The target was methylated-DNA--protein-cysteine methyltransferase from Actinomycetota.

Target sequence: MIDRQALEPLSAQAIWWSQQTRFGAIGVALGPKGIERITLPTDSYGSFERGETSETGLTGGPQPPVGYSLGRDDRVAAAIQAWCDGDASEAQAALAELTPYLPSSSLPGFYSEVLETLAREVQWGEVVTYGELAALSGNPRAARAVGAAMAANPIPFVIPCHRVARSAGNGRRSLGGYGGGHDEKSLSIKRILLAREGVVLPD

Starting minibinder: MTVERFAAAARELLDAPDFDEDAIEPIDHPEYTSDPELGAIVDHAKRFAASGYQDPTARRIFKRLLRRRVEERLEARRRQ

The two are predicted to dock like this:
């Protein structure tokens, strides 16, 4: 099982910062080839959950995770802020700004296929089930592996795992988990992201 | 020429309202499947069709994915 919360820099020159958003503290790891990670406030690293926002988006809080240097890219930080706090129009503009920062996935084989398929093919306002994404990704019988890939998604928001839902039978969909969790805070983030895209799913 | 013929046959699949194994027949041909990249596209389409997903959204997304893969293959051919 790939642990999304086991942070390790993908590149030797990766920088890290956190910024406070409507969802809470968001951590960002940025390397020379683009965004390596975005951490959610519900991740187990305490500094990301308790990070404070300054006017520049940098926190006066804990040190970066081991192997990262403290830094900040103002364009990426501003785009993440607009994605998190903005309305539908602002969020779509922010996503367009962030998309060139997506590098090739570092995850193994099928997980990489799932994340790339999701990011490239499942558009704003669309929802697929875990089974449907498995089929779209080339292995229709691998819904559980898709669930693991969603939990292992290193770059939520820009790789839109919030658009992946559970099948509830009879063509219906239910919310499912988010960021590897089913706690109310995780689900609240997912609901807000989906509602902004015009999608409401039952629990 | 093979890639262009594949793209033309794939257009019928992309334009069809359904996505089943009969719709794939025109691209499931040794002329195409002997090419590793075209064969991979055909294999993916066969697995998706066999999965039985009837949701129009999933089919629309797959057809968009297929169109993109075909276009990328055409573009790669033009560079050679």
């Amino acid at each position: 099982m790939i642990d999304r919360q086991a942070l390790e820099p993908l590149s030797a020159q990766a920088i890290w910062w956190s910024q406070q958003t409507r969802f809470g503290a968001i951590g960002v790891a940025l390397g020379p080839k683009g965004i390596e990670r975005i951490t959610l406030p519900t991740d187990s690293y305490g500094s990301f959950e308790r990070g404070e926002t300054s006017e520049t988006g940098l926190t006066g809080g804990p040190q970066p995770p081991v192997g990262y240097s403290l830094g900040r890219d103002d364009r990426v930080a501003a785009a993440i802020q607009a994605w998190c706090d903005g309305d539908a129009s602002e969020a779509q503009a922010a996503l367009a700004e962030l998309t060139p920062y997506l590098p090739s996935s570092s995850l193994p084989g099928f997980y990489s296929e799932v994340l790339e398929t999701l990011a490239r093919e499942v558009q704003w306002g669309e929802v697929v089930t875990y089974g449907e994404l498995a089929a779209l990704s080339g292995n229709p019988r691998a819904a559980r592996a898709v669930g693991a890939a969603m939990a292992a998604n290193p770059i939520p928001f820009v790789i839109p795992c919030h658009r992946v839902a559970r099948s509830a039978g009879n063509g219906r969909r239910s919310l499912g988990g988010y960021g590897g969790g089913h706690d109310e805070k995780s689900l609240s983030i997912k609901r807000i992201l989906l509602a902004r895209e015009g999608v409401v799913l039952p629990d | 020429m093979t890639v262009e013929r594949f793209a033309a046959a794939a257009r019928e699949l992309l334009d069809a309202p359904d996505f089943d194994e009969d719709a794939i027949e025109p691209i499931d041909h040794p002329e195409y499947t002997s090419d590793p990249e075209l064969g991979a596209i055909v294999d993916h389409a066969k697995r998706f069709a066999a999965s039985g997903y009837q949701d129009p959204t999933a089919r629309r997304i797959f057809k968009r994915l297929l169109r993109r893969r075909v276009e990328e293959r055409l573009e790669a051919r033009r560079r050679q």

None of these binders was made or assayed, and all structures and binding effects are predictions.

The first mutant was A58I+L66M. The binder's A58 rested against the target's E132, while L66 had no lasting contact. The pair was predicted to stabilize the complex and became the current lead. I58 reached target V128 as well as E132, and M66 stayed out of the interface. Fuller nonpolar packing at 58 probably helped, though neither edit was tried alone.

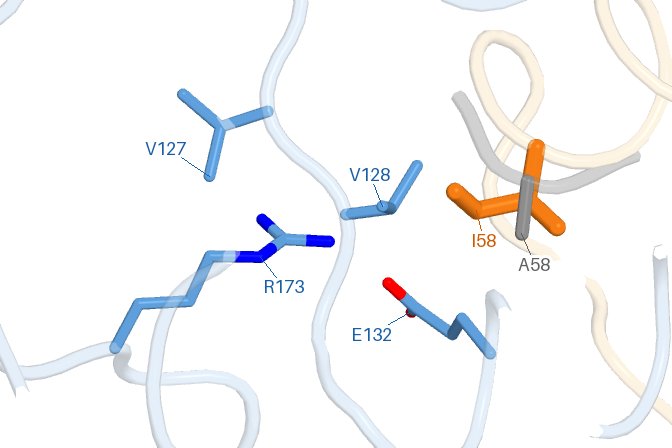
A58I near target V127, V128, E132 and R173, with the old side chain gray, the new one orange and target residues blue. In every panel, a dashed line is a polar contact in that particular model; the discussion ignores those that don't recur across predictions.

A16Q+T57R changed an alanine with no steady contact and a threonine that grazed target E126. Affinity was expected to stay about level, and the current lead was kept. Q16 found no partner, R57 sat near the target's like-charged R173, and binder R60 lost its salt bridge to E126. New packing by binder F48 and S51 may have compensated.

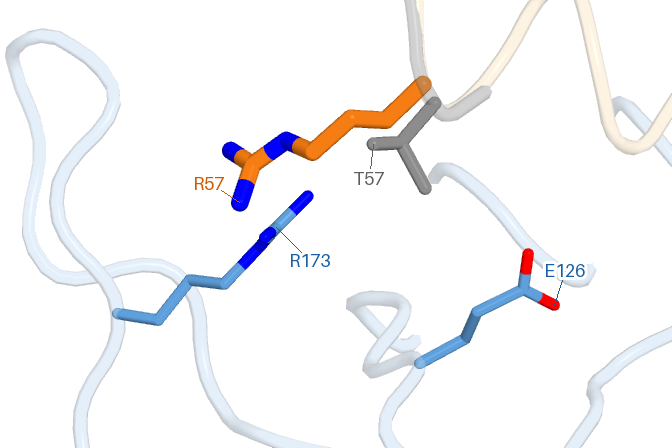
T57R with target E126 and R173.

R64L+R68K replaced two well-connected arginines. R64 hydrogen-bonded to target Q123 and the E121 backbone and formed a salt bridge with E126, while R68 paired with E121 and hydrogen-bonded to the R120 backbone. The edits were predicted to destabilize the complex severely and were discarded. No reliable binding mode emerged. Leucine cannot make those polar bonds, and lysine keeps the charge but may be a poor substitute for arginine's broad hydrogen-bonding head.

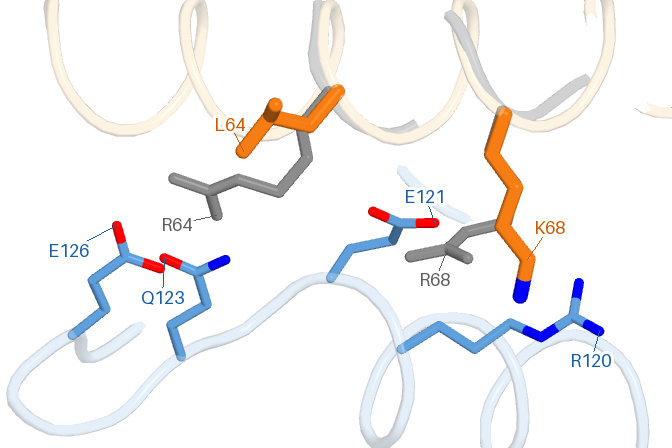
R64L+R68K laid onto the earlier design's pose, with target R120, E121, Q123 and E126.

In Y53V+R64Y, an edit to the same R64 was joined by one to Y53, which hydrogen-bonded to the target's G131 backbone and lay against E132 and A135. This mutant was expected to reduce affinity sharply and was set aside. V53 only brushed A135, and Y64 hardly reached E121. Losing the arginine's polar network was a likely cause, although valine's poor reach may have contributed.

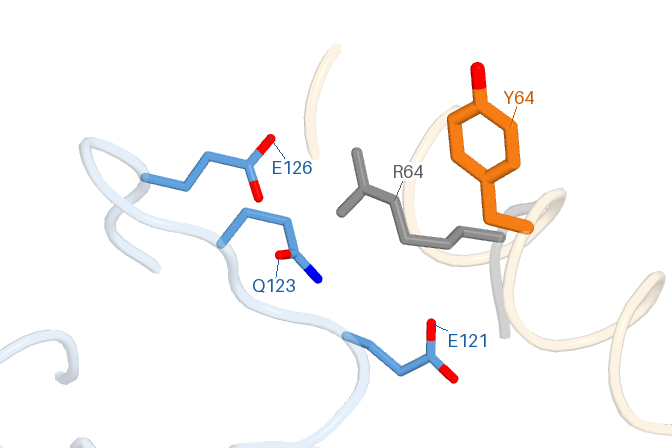
R64Y with target E121, Q123 and E126.

I61T+L65A shrank two nonpolar residues on one helix face. I61 had packed against target E121, E126 and L136, and L65 against T117 and E121. Strong destabilization of the complex was predicted, so the current lead stood. T61 retained only L136 and A65 only E121, suggesting that the middle of the interface had become underfilled.

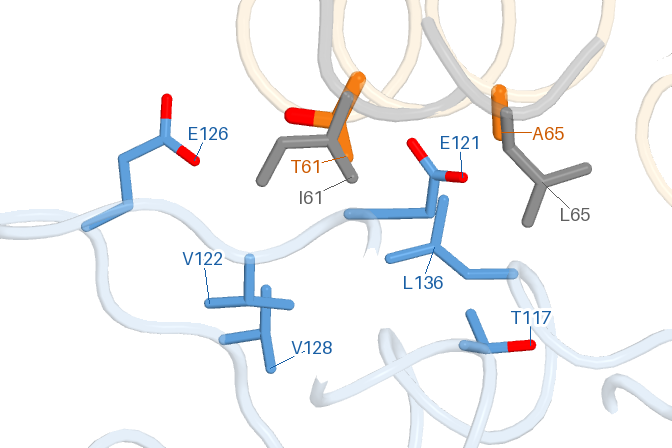
I61T+L65A with target T117, E121, V122, E126, V128 and L136.

Next came I58K+F62W, at residues that covered target V128 and E132 (I58) and L136 (F62). The pair was expected to reduce affinity greatly and was dropped. K58 still lay against E132 but lost V128, and W62 scarcely met L136. This largely nonpolar patch may suit neither a charge nor a bulkier ring.

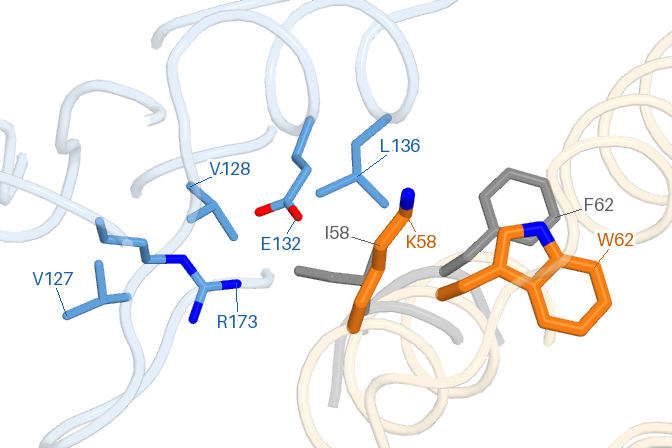
I58K+F62W with target V127, V128, E132, L136 and R173.

I58L+E72I swapped the isoleucine on target V128 and E132 for its isomer and removed a glutamate that paired with target R120. The mutant was predicted to destabilize the complex heavily and went no further. The binder adopted a different pose, with L58 skimming R173 and I72 against G138. Either the altered branching or the missing salt bridge could have unseated it.

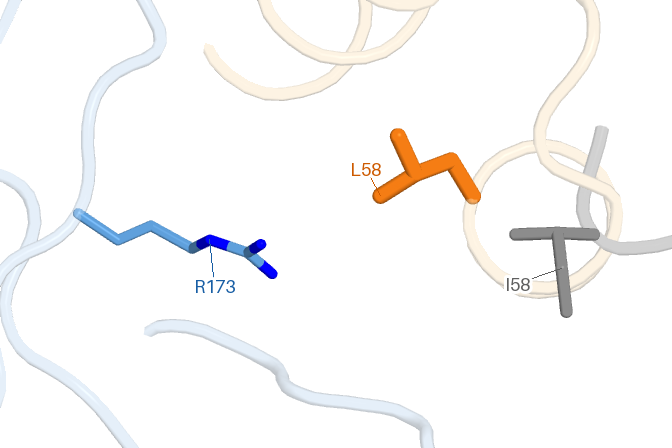
I58L near target R173, with the old binder laid onto the new pose.

L65I+R68I altered the leucine on target T117 and E121 and the arginine bonded to R120 and E121. A steep reduction in affinity was expected, and neither edit was kept. I65 touched E121 and L136 but missed T117, while I68 barely reached its neighbours. The lost salt bridge and backbone hydrogen bond probably accounted for much of the cost.

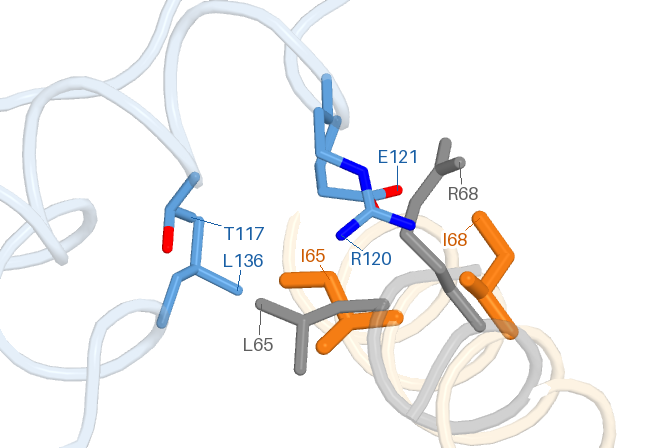
L65I+R68I with target T117, R120, E121 and L136.

L38I+L65G combined an edit at a residue without steady target contact with removal of the side chain covering target T117 and E121. It was predicted to destabilize the complex, leaving the current lead in place. I38 remained uninvolved, and G65 only grazed E121. Glycine likely left a gap, and it also tends to loosen helices.

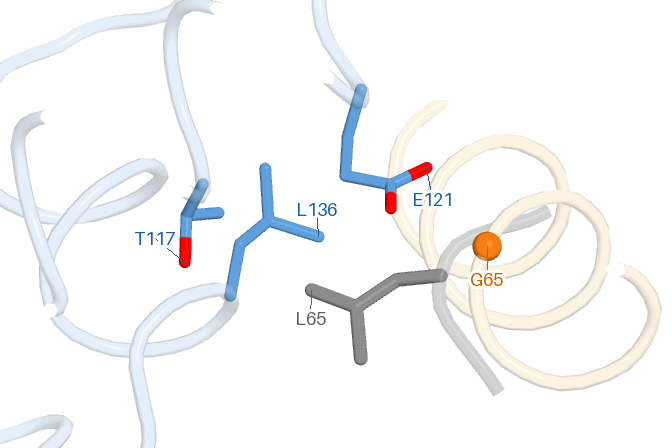
L65G with target T117, E121 and L136.

L65M+R68L again changed the two residues that spanned target T117, R120 and E121. These edits were expected to reduce affinity substantially and were not carried forward. M65 packed against E121 and L136 instead of T117, and L68 had only a glancing contact with E121. Nonpolar bulk apparently could not replace the arginine's bonds.

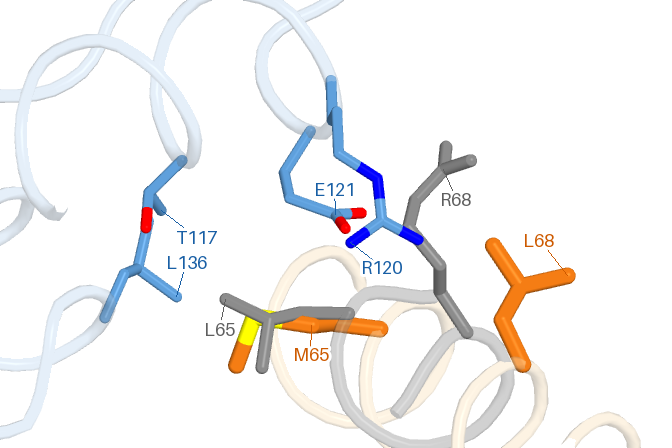
L65M+R68L with target T117, R120, E121 and L136.

With I61M+R64I, the edits fell on the isoleucine against target E121, E126 and L136 and the arginine linked to E121, Q123 and E126. The prediction was a large destabilization of the complex, and the mutant was abandoned. M61 spread over V122, E126, V128 and L136, but I64 barely met E121. Wider packing at 61 seemingly did not make up for the polar bonds lost at 64.

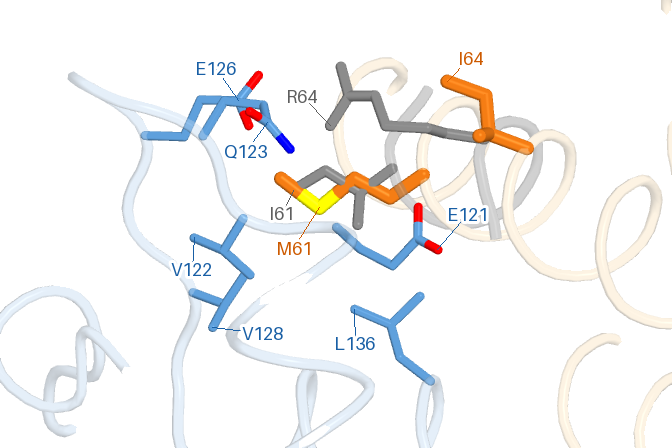
I61M+R64I with target E121, V122, Q123, E126, V128 and L136.

L65Q+R68E made the residue on target T117 and E121 polar and reversed the charge of E121's salt-bridge partner. The pair was expected to reduce affinity drastically and was rejected. It gave no dependable pose, so its contacts were unknown. Repulsion between E68 and the target's E121, together with lost nonpolar packing, was a plausible cause.

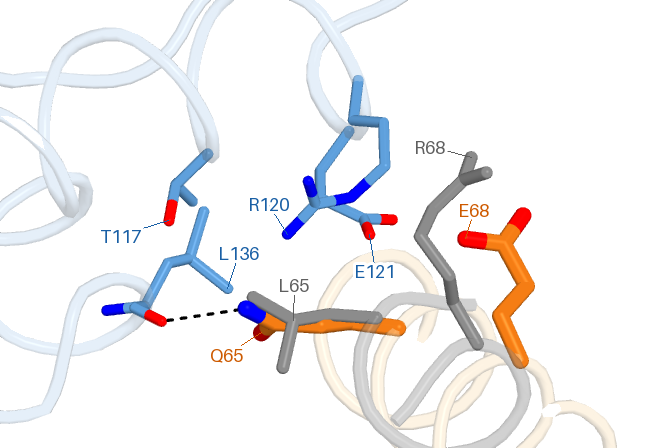
L65Q+R68E with target T117, R120, E121 and L136.

Y53I+R59L replaced the loop tyrosine on target G131, E132 and A135, along with an arginine that had no lasting contact. This mutant was expected to enhance affinity and became the current lead. I53 touched only E132 and L59 had no steady partner, but binder F48 and I58 gained packing against target L136, and S51 against P140. Similar gains had accompanied Y53V+R64Y, so these contacts did not fully explain the result or show which edit helped.

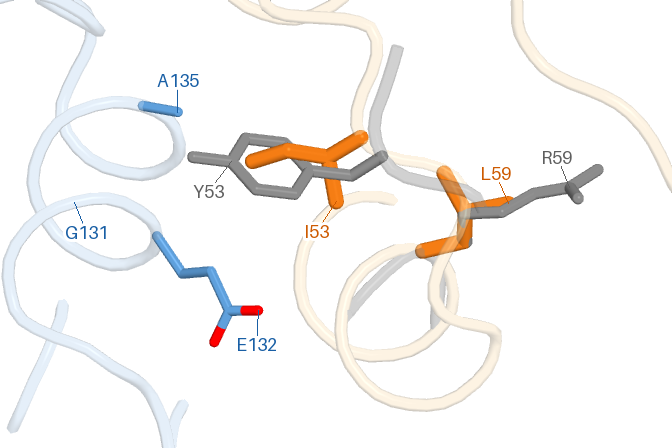
Y53I with target G131, E132 and A135.

T57S+R77A trimmed a threonine at the fringe of target E126 and an arginine without steady contact. No appreciable change in complex stability was predicted, so the current lead remained. S57 skimmed R173, and A77 found no partner. The binder's R60 salt bridge to E126 and R64 hydrogen bond to Q123 both disappeared, suggesting that those particular links were dispensable.

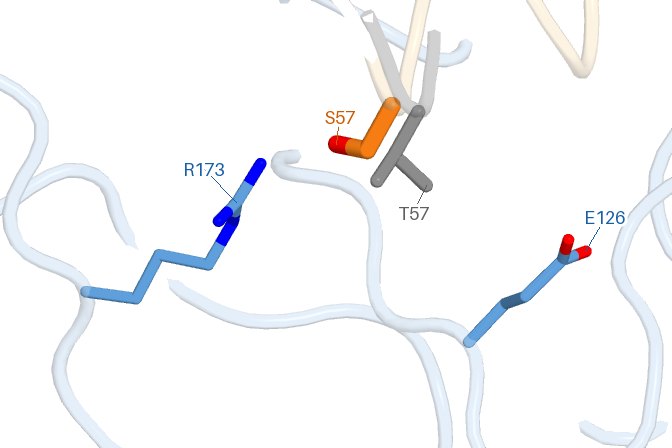
T57S with target E126 and R173.

I58V+I61V shortened two isoleucines, with I58 lying on target V128, E132 and L136, and I61 on E121, E126 and L136. Affinity was expected to be essentially unchanged, and the edits were not adopted. V58 lost V128, and V61 traded E126 for V122, but both held L136. Valine shares isoleucine's nonpolar, beta-branched shape, which probably preserved enough packing.

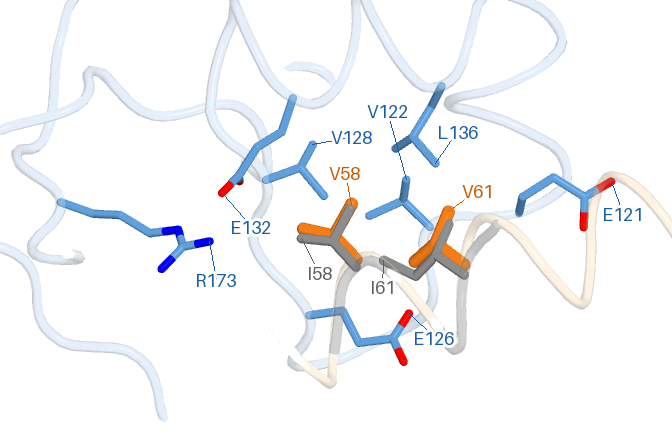
I58V+I61V with target E121, V122, E126, V128, E132, L136 and R173.

The best design overall carried Y53I+A58I+R59L+L66M. It had a confidently modelled interface and was predicted to form a far more stable complex than the starting binder.

Final sequence: MTVERFAAAARELLDAPDFDEDAIEPIDHPEYTSDPELGAIVDHAKRFAASGIQDPTILRIFKRLMRRRVEERLEARRRQ

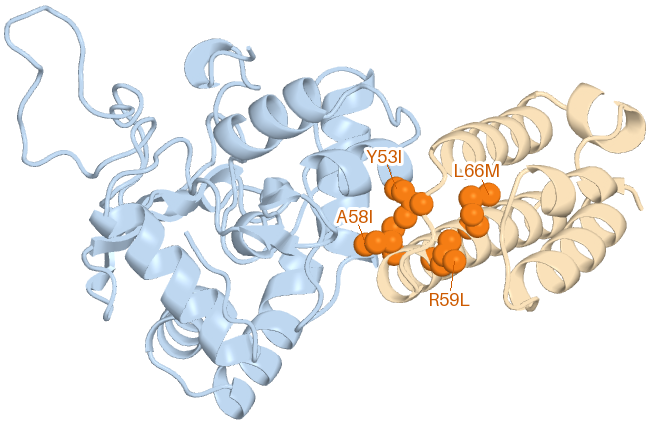
The final complex, with the target pale blue, the binder pale orange and side chains that differ from the start as orange spheres.

The predictions favored a binder helix with a nonpolar core flanked by charged residues. Isoleucine or valine suited binder positions 58 and 61, against target L136 and its neighbours, with F62 also on L136 and L65 covering T117 and E121. Arginines were favored at 64 and 68, where they engaged the target's E121 and E126 side chains and the R120 and E121 backbone. Binder E72 paired with target R120, and isoleucine fitted at loop position 53 beside target E132. Position 57 tolerated both serine and arginine.

Because the edits came in pairs, individual effects remained inferences. The predictions argued against replacing R64, R68 or L65, and above all against an acidic residue at 68. Mutants with lysine or leucine at 58, threonine or methionine at 61, tryptophan at 62 or isoleucine at 72 were also disfavored.